Refining a minibinder against FlgN

The target is FlgN, a flagellar protein from Desulfovibrio, and the binder is a 64-residue minibinder. Every structure and binding outcome here is a prediction, with no measured affinity behind it.

Target sequence: MESRIQENLSRQQRALVLLAELLDEEFSYLKSGKPQDVSRIEISIQELLRQLAMERVSLRSQVQSIVPGAKRVREILDSVPVEEGDALRDLLLKLDGLEQLCARQAAKNQNLVLALFDQSRKLLNFLQEKIQPKGTAYSAKGRMARASNAPTLVSGRL

Starting design: MSREELIREMQDKIDRATRFLSRTSDHDSEETRTIRSIIAFAQIAIDRLQNSDDSDVDFFNADW

Here is the predicted structure of the unmutated complex.
């Protein structure tokens, strides 16, 4: 029978495994230009993050019930039976690895999103020039800004 | 340019592109789908810039 702290950490472990999978899938959708799939999977990612946040709040309460004033699981490892302490150490090691894995993938996804933002800004600037031929951006120097190359919306680009 | 100004500028461009799409009769063209995709990614990026200042660091930096 697992303790409440073991059960909490095990739920967080499973949630982080799923989160890593969702982040990989999101990266694939970002690379392949599937923004609707990104939006859909982001809903799942955010729900999972909320669930993890709730588990961490609950964990702090459970830790304090064992050792008043303790804030971290590592602070109560010597206050529980040896077998429980050993299981908790193993779970903490796995959680740390999963957190690092998720952090690296989230950073890759974030960098790709920022690159796509910059690309989108450039493309929308070109579109705006065609919708409103009197580009308002260059009232001070307008003639040079209007010596225009037509924007290229090439069909294979996306 | 500040982050807030960049987001506002991008929201403005999105609004203009959305109005353009609502007035076009050619709703299923490749160009129309491309513009929609650009808008969708821009919105995703804006949401990230508004909501993710330190969230990744805080979330994945739990002290166990």
């Amino acid at each position: 029978m697992e303790s409440r702290i073991q059960e909490n950490l095990s739920r967080q472990q499973r949630a982080l495994v799923l989160l890593a999978e969702l982040l990989d899938e999101e990266f694939s959708y970002l690379k392949s230009g599937k923004p609707q799939d990104v939006s859909r999977i982001e809903i799942s990612i955010q729900e999972l993050l909320r669930q993890l946040a709730m588990e961490r709040v609950s964990l702090r309460s459970q830790v304090q019930s064992i050792v008043p004033g303790a804030k971290r699981v590592r602070e109560i490892l010597d206050s529980v039976p040896v077998e429980e302490g050993d299981a908790l150490r193993d779970l903490l090691l796995k959680l740390d690895g999963l957190e690092q894995l998720c952090a690296r993938q989230a950073a890759k996804n974030q960098n790709l999103v920022l690159a796509l933002f910059d690309q989108s800004r450039k493309l929308l600037n070109f579109l705006q020039e065609k919708i409103q031929p009197k580009g308002t951006a260059y009232s001070a120097k307008g003639r040079m800004a209007r010596a225009s190359n037509a924007p290229t919306l090439v069909s294979g680009r996306l | 340019m500040s982050r807030e100004e960049l987001i506002r500028e991008m929201q403005d461009k999105i609004d203009r592109a959305t109005r353009f799409l609502s007035r076009t009769s050619d709703h299923d063209s490749e160009e129309t789908r491309t513009i929609r995709s650009i808008i969708a990614f821009a919105q995703i990026a804006i949401d990230r810039l508004q909501n993710s200042d330190d969230s990744d660091v805080d979330f994945f930096n739990a002290d166990w």

The binder's first helix lays L6, M10, K13 and F20 along the target helix that runs through F117 and I131. Its second helix adds hydrophobic contacts through F41, I44 and L49, while its R48 forms salt bridges with target E26 and E42. A third helix and tail bring the binder's F59, F60 and W64 onto a further patch.

Each round mutates the best design so far, called the reference. Mutated positions always belong to the binder.

Problem: M10 rests against target F117, S120 and R121. Following M to W at position 10, how does the binder compare with the reference?

Solution: It is predicted to bind far worse. W10 keeps those partners and adds target L124, but binder K13 and R16 lose their packing on target N125 and Q128. The bulky ring probably nudges the helix out of place.

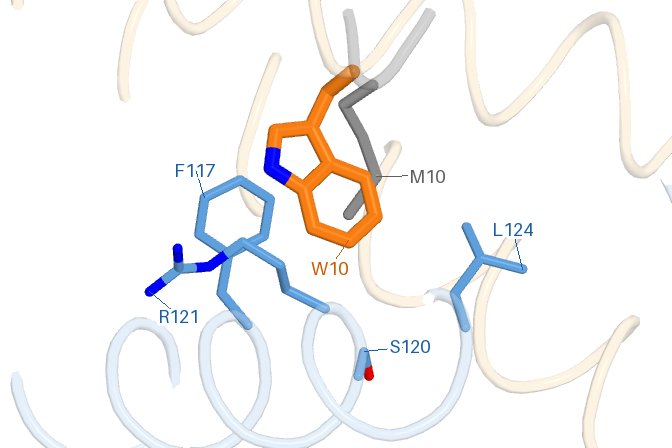
M to W at position 10, with the old side chain gray, the new one orange, and target F117, S120, R121 and L124 blue. These views use one predicted model apiece and draw its polar contacts as dashes; some don't hold up in repeat predictions, and the text doesn't count them.

Problem: D63 forms a salt bridge with target R72, and W64 nestles among target L9, L59, L92 and L95. Does D to Y at position 63, with W to Y at position 64, sacrifice binding strength?

Solution: Yes, predicted strength falls. Y64 still reaches the leucines, but the salt bridge disappears, as do backbone hydrogen bonds to target V73 and R74. These losses together may explain the drop.

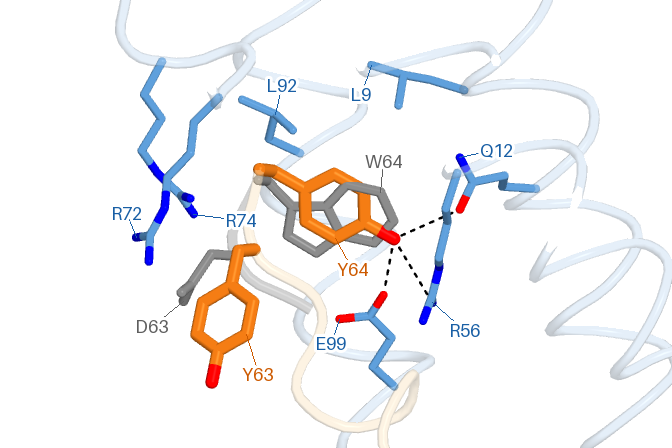
Tyrosines replacing D63 and W64, near target L9, R72, R74 and L92.

Problem: L6 leans on target F117, while E30 has no lasting contact. Does L to K at position 6, with E to Y at position 30, weaken or strengthen the grip?

Solution: It weakens the modelled grip. K6 only grazes target F117, and Y30 finds no partner. A positive charge near target R121 may be unwelcome, though neither mutation is tested alone.

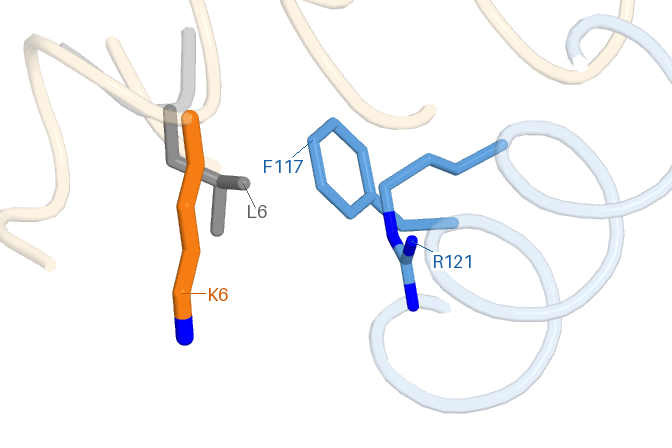
L to K at position 6, beside target F117 and R121.

Problem: F20 touches target I131, and W64 fills the leucine-lined pocket. Evaluate F to Y at position 20 with W to S at position 64: better, worse or equivalent?

Solution: Equivalent, by prediction. Y20 keeps target I131, while serine vacates the pocket and binder V57 picks up target A106. The contacts do not explain why losing tryptophan costs so little.

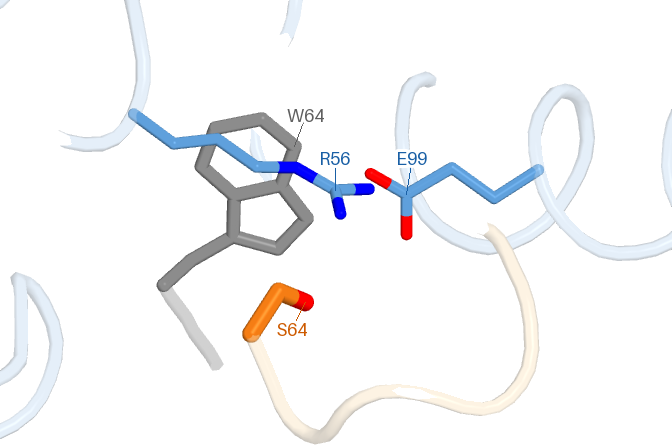
W to S at position 64, near target R56 and E99, with the old binder overlaid on the new pose.

Problem: F60 lies against target L19, C102 and A103. Does F to P at position 60 make the binder stick better?

Solution: No, computed binding stays roughly level. Proline merely brushes the target. Binder F59 loses its backbone hydrogen bond to target R56 but reaches target C102, perhaps compensating.

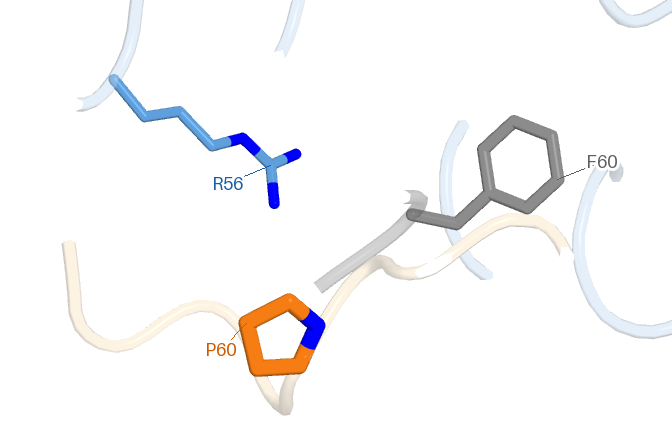
F to P at position 60, near target R56, with the old binder overlaid on the new pose.

Problem: F41 sits among target L30, P35 and L116, and binder L49 covers target L114 and F117. With F to L at position 41 and L to A at position 49, would binding remain the same?

Solution: No, it is predicted to fall sharply, and the binder can no longer be placed reliably. Shrinking both side chains probably removes essential hydrophobic packing, but their effects cannot be separated.

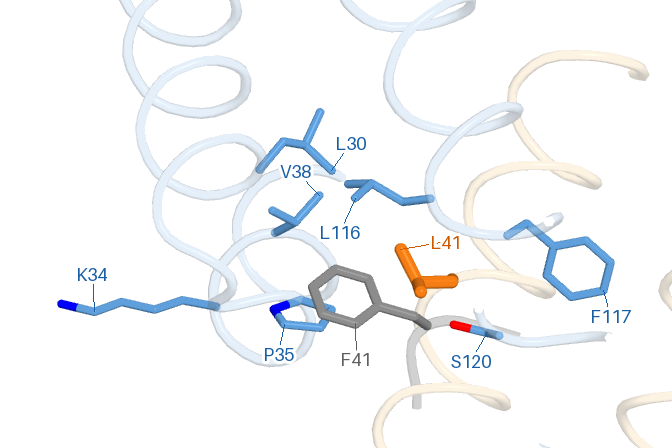
F to L at position 41, with target L30, P35, L116 and F117.

Problem: S52 skims target Q110. After S to K at position 52, how does the binder compare?

Solution: Predicted binding is comparable. K52 makes no stable contact, and this loop position apparently has little to lose.

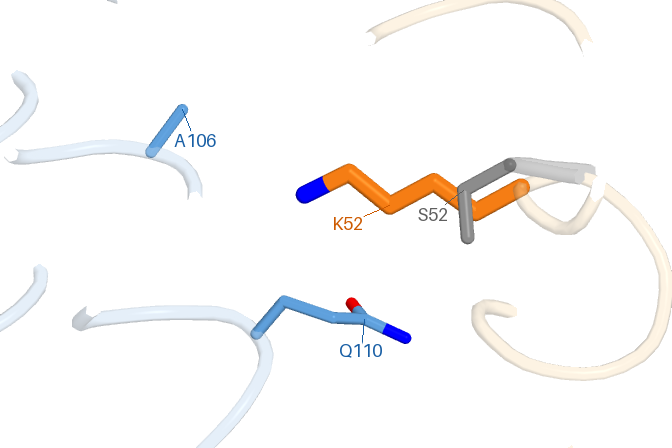
S to K at position 52, near target A106 and Q110.

Problem: F59 contacts target L49, L52 and R56. Does F to M at position 59 sacrifice strength?

Solution: No, modelled strength is preserved. Methionine trades target L49 for A53 and keeps the backbone hydrogen bond to target R56, suggesting that a ring is optional here.

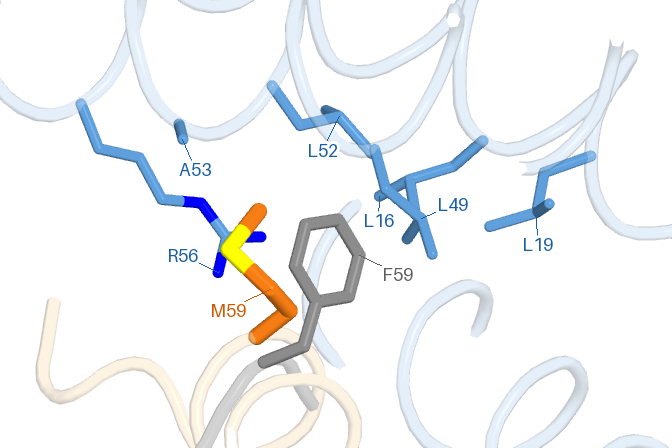
F to M at position 59, among target L49, L52, A53 and R56.

Problem: A45 touches target F117. Does A to L at position 45 weaken or strengthen the grip?

Solution: It strengthens the predicted grip, and this design replaces the starting one as the reference. L45 reaches target V113 and L116 as well as F117, and binder L49 also gains target V113. Leucine likely fills hydrophobic space that alanine leaves open, outweighing some packing lost at binder positions 38, 40 and 41.

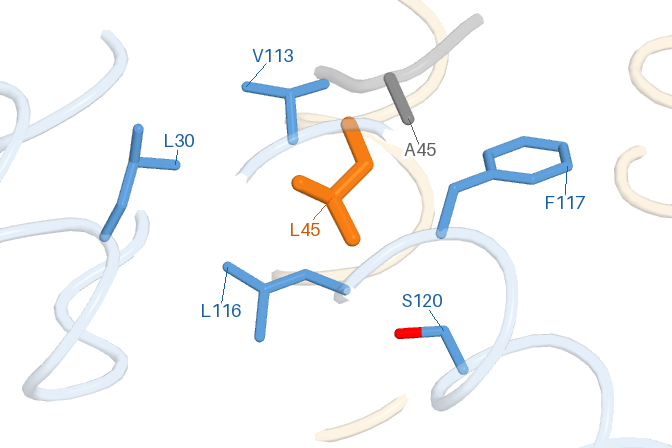
A to L at position 45, with target V113, L116 and F117.

Problem: R3 and A40 make only glancing contact with target Q110 and P35, respectively. Is R to L at position 3, with A to E at position 40, better, worse or equivalent?

Solution: Better, by prediction, and both mutations join L45 in the reference. E40 settles against target P35 and hydrogen bonds to target Q36, while L3 has no steady partner and L45 slips off target F117. Glutamate pairing with an amide is a plausible cause, but it is not tested alone.

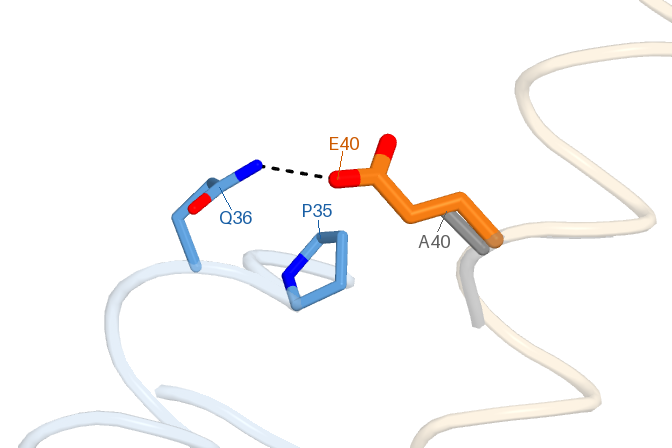
A to E at position 40, beside target P35 and Q36.

Problem: F59 still meets target L49, L52 and R56. Does F to V at position 59 make the binder stick better?

Solution: No, expected binding barely moves. Valine packs only against target L49, though the backbone bond to target R56 survives. A smaller hydrophobic residue seems sufficient.

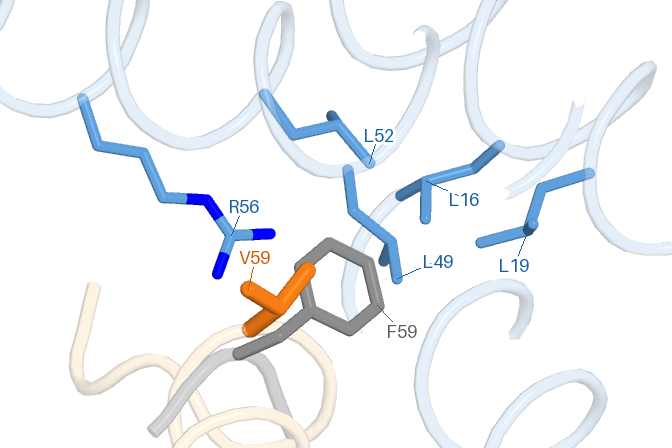
F to V at position 59, near target L49, L52 and R56.

Problem: A17 grazes target L127 and I131, and N51 grazes target Q46. With A to L at position 17 and N to R at position 51, would binding remain the same?

Solution: Yes, the prediction is about the same. Both side chains meet those partners more fully, and R51 adds target E42. Binder R16 loses target Q128, however, possibly offsetting the gains.

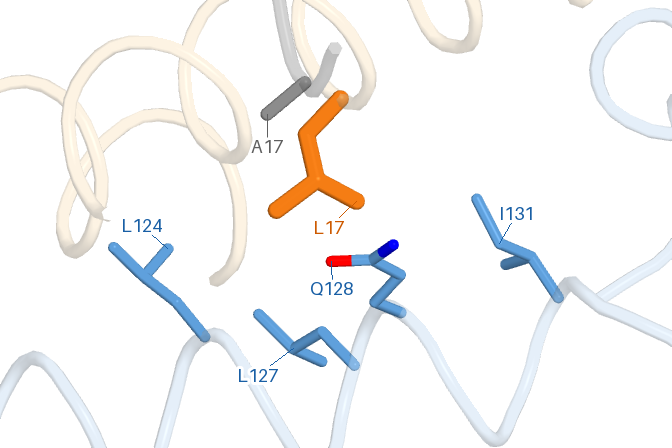
A to L at position 17, with target L124, L127, Q128 and I131.

Problem: F60 now rests on target C102, A103 and A106. Following F to P at position 60 in this reference, how does the binder compare?

Solution: It is predicted to bind comparably. P60 has no lasting contact, and binder F59 lets go of target L52 and R56, suggesting that this patch contributes little.

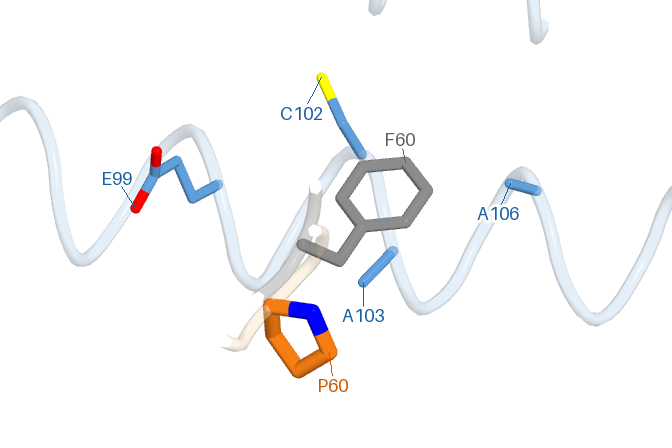
F to P at position 60, near target E99, C102, A103 and A106.

Problem: T18 has no regular partner on the target. Does T to R at position 18 sacrifice strength?

Solution: No, computed strength holds, probably because arginine also stays out of the interface.

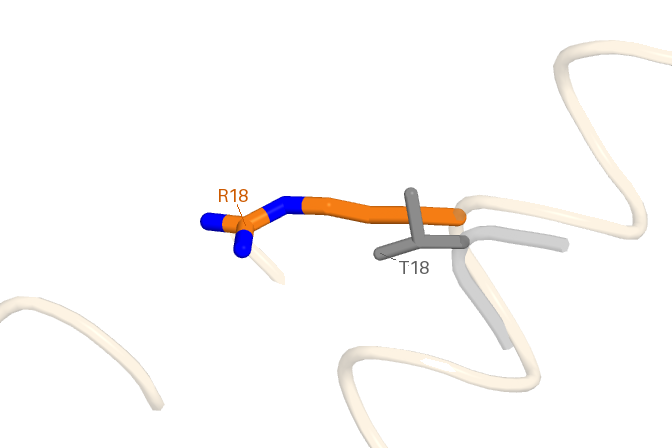
T to R at position 18, with no target residue close enough to draw.

Problem: A17 lightly touches target L127 and I131, while E31 has no stable contact. Does A to P at position 17, with E to S at position 31, weaken or strengthen the grip?

Solution: It weakens the predicted grip, even though P17 presses against target L127, Q128 and I131. S31 remains unengaged. Since leucine is tolerated at 17, proline's tendency to distort helices is a likelier cause than size, though serine may contribute.

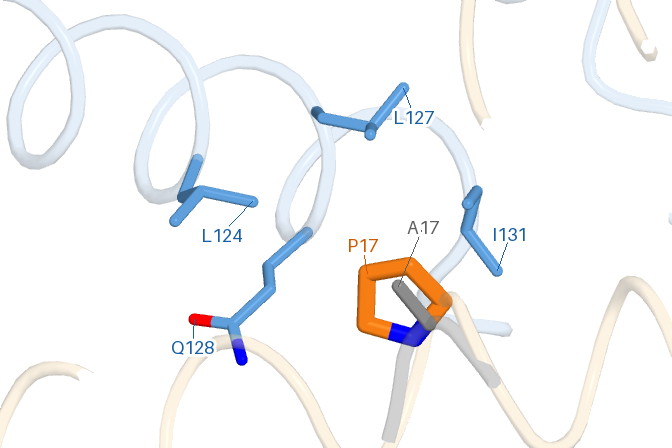
A to P at position 17, with target L124, L127, Q128 and I131.

Problem: F20 meets target I131, and D63 pairs with target R72. Evaluate F to Y at position 20 with D to L at position 63: better, worse or equivalent?

Solution: Equivalent, as modelled. Y20 retains its partner. L63 exchanges the salt bridge for packing against target R56 and a backbone hydrogen bond with target V73, perhaps an even trade.

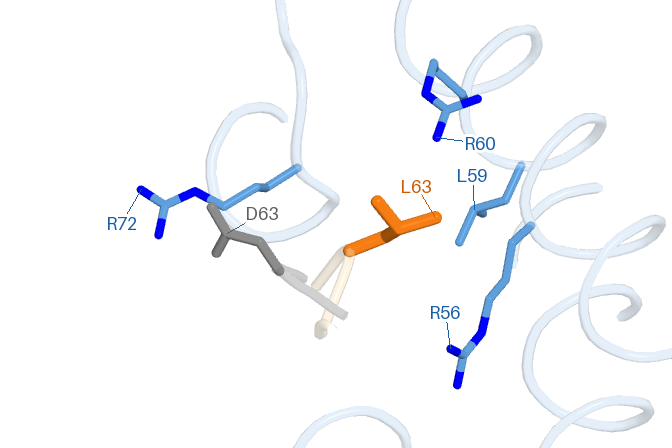
D to L at position 63, near target R56, L59, R60 and R72.

Problem: F20 still touches target I131, and W64 occupies its pocket. Does F to Y at position 20, with W to S at position 64, make this reference stick better?

Solution: No, predicted binding stays about where it was. Y20 holds its contact, while S64 only skims target R56, R72 and E99. Filling the pocket again appears optional.

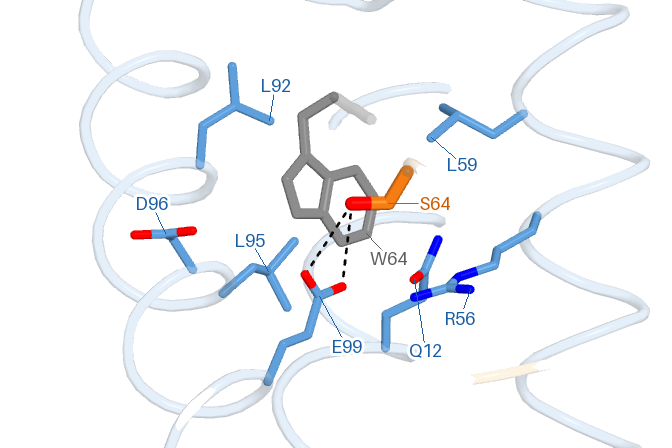
W to S at position 64, with target R56, L59, L92, L95 and E99.

Problem: L6 lies against target F117 and R121. If L to E at position 6 were the only difference, would binding remain the same?

Solution: Yes, it is expected to stay about the same. E6 keeps target F117 and forms a salt bridge with target R121. That charge match may be why glutamate is tolerated where the lysine-bearing design suffers.

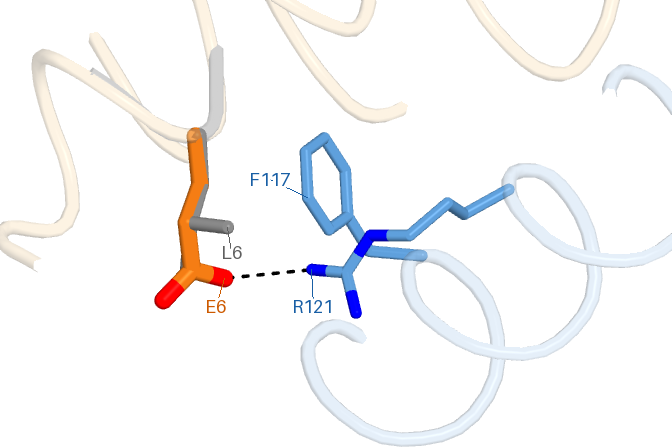
L to E at position 6, beside target F117 and R121.

Problem: Neither D58 nor N61 steadily touches the target. Following D to S at position 58 and N to K at position 61, how does the binder compare?

Solution: Predicted binding is comparable, presumably because neither replacement engages the target either.

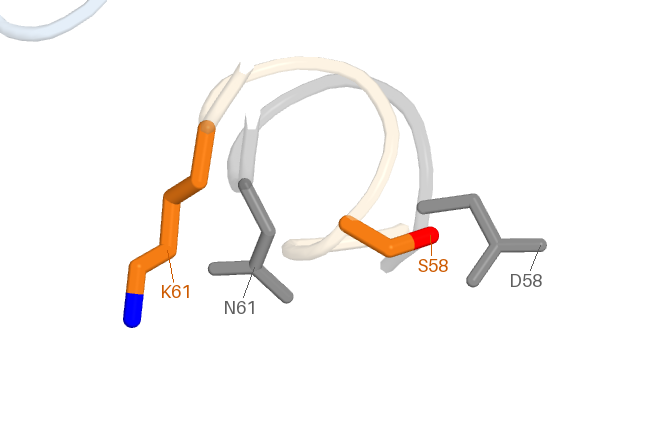
D to S at position 58 and N to K at position 61, with no target residue close enough to draw.

The best design carries R to L at position 3, A to E at position 40 and A to L at position 45. It is predicted to bind far better than the start, with a confidently modelled interface.

Final design: MSLEELIREMQDKIDRATRFLSRTSDHDSEETRTIRSIIEFAQILIDRLQNSDDSDVDFFNADW

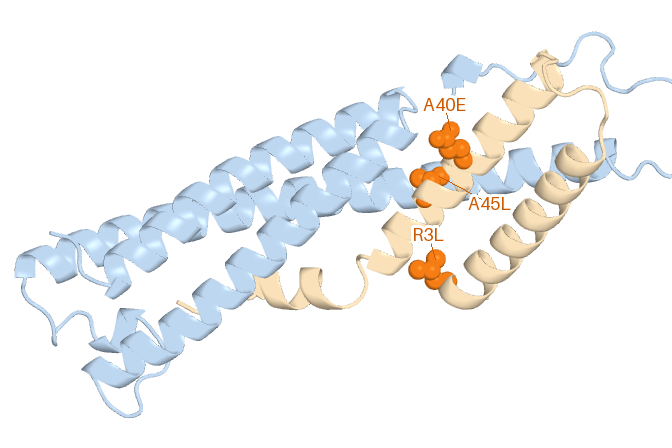
The final complex, with the target pale blue, the binder pale orange and the mutated side chains as orange spheres.

The predictions favor a binder anchored by its first two helices. On the second, they favor substantial hydrophobic side chains, F41, L45 and L49, against the target surface around V113, L116 and F117. Binder E40, introduced alongside L3, adds a hydrogen bond to target Q36, and binder R48 keeps its salt bridges, though it is never varied. On the first helix, position 10 suits flexible methionine, and position 6 accepts leucine or glutamate.

Binder positions 59, 60, 63 and 64 are more forgiving than their contacts suggest, although tyrosines at both 63 and 64 are disfavored. The predictions argue most strongly against tryptophan at 10 and against shrinking 41 and 49 together. Lysine at 6 and proline at 17 also look best avoided, though each is seen only alongside another mutation.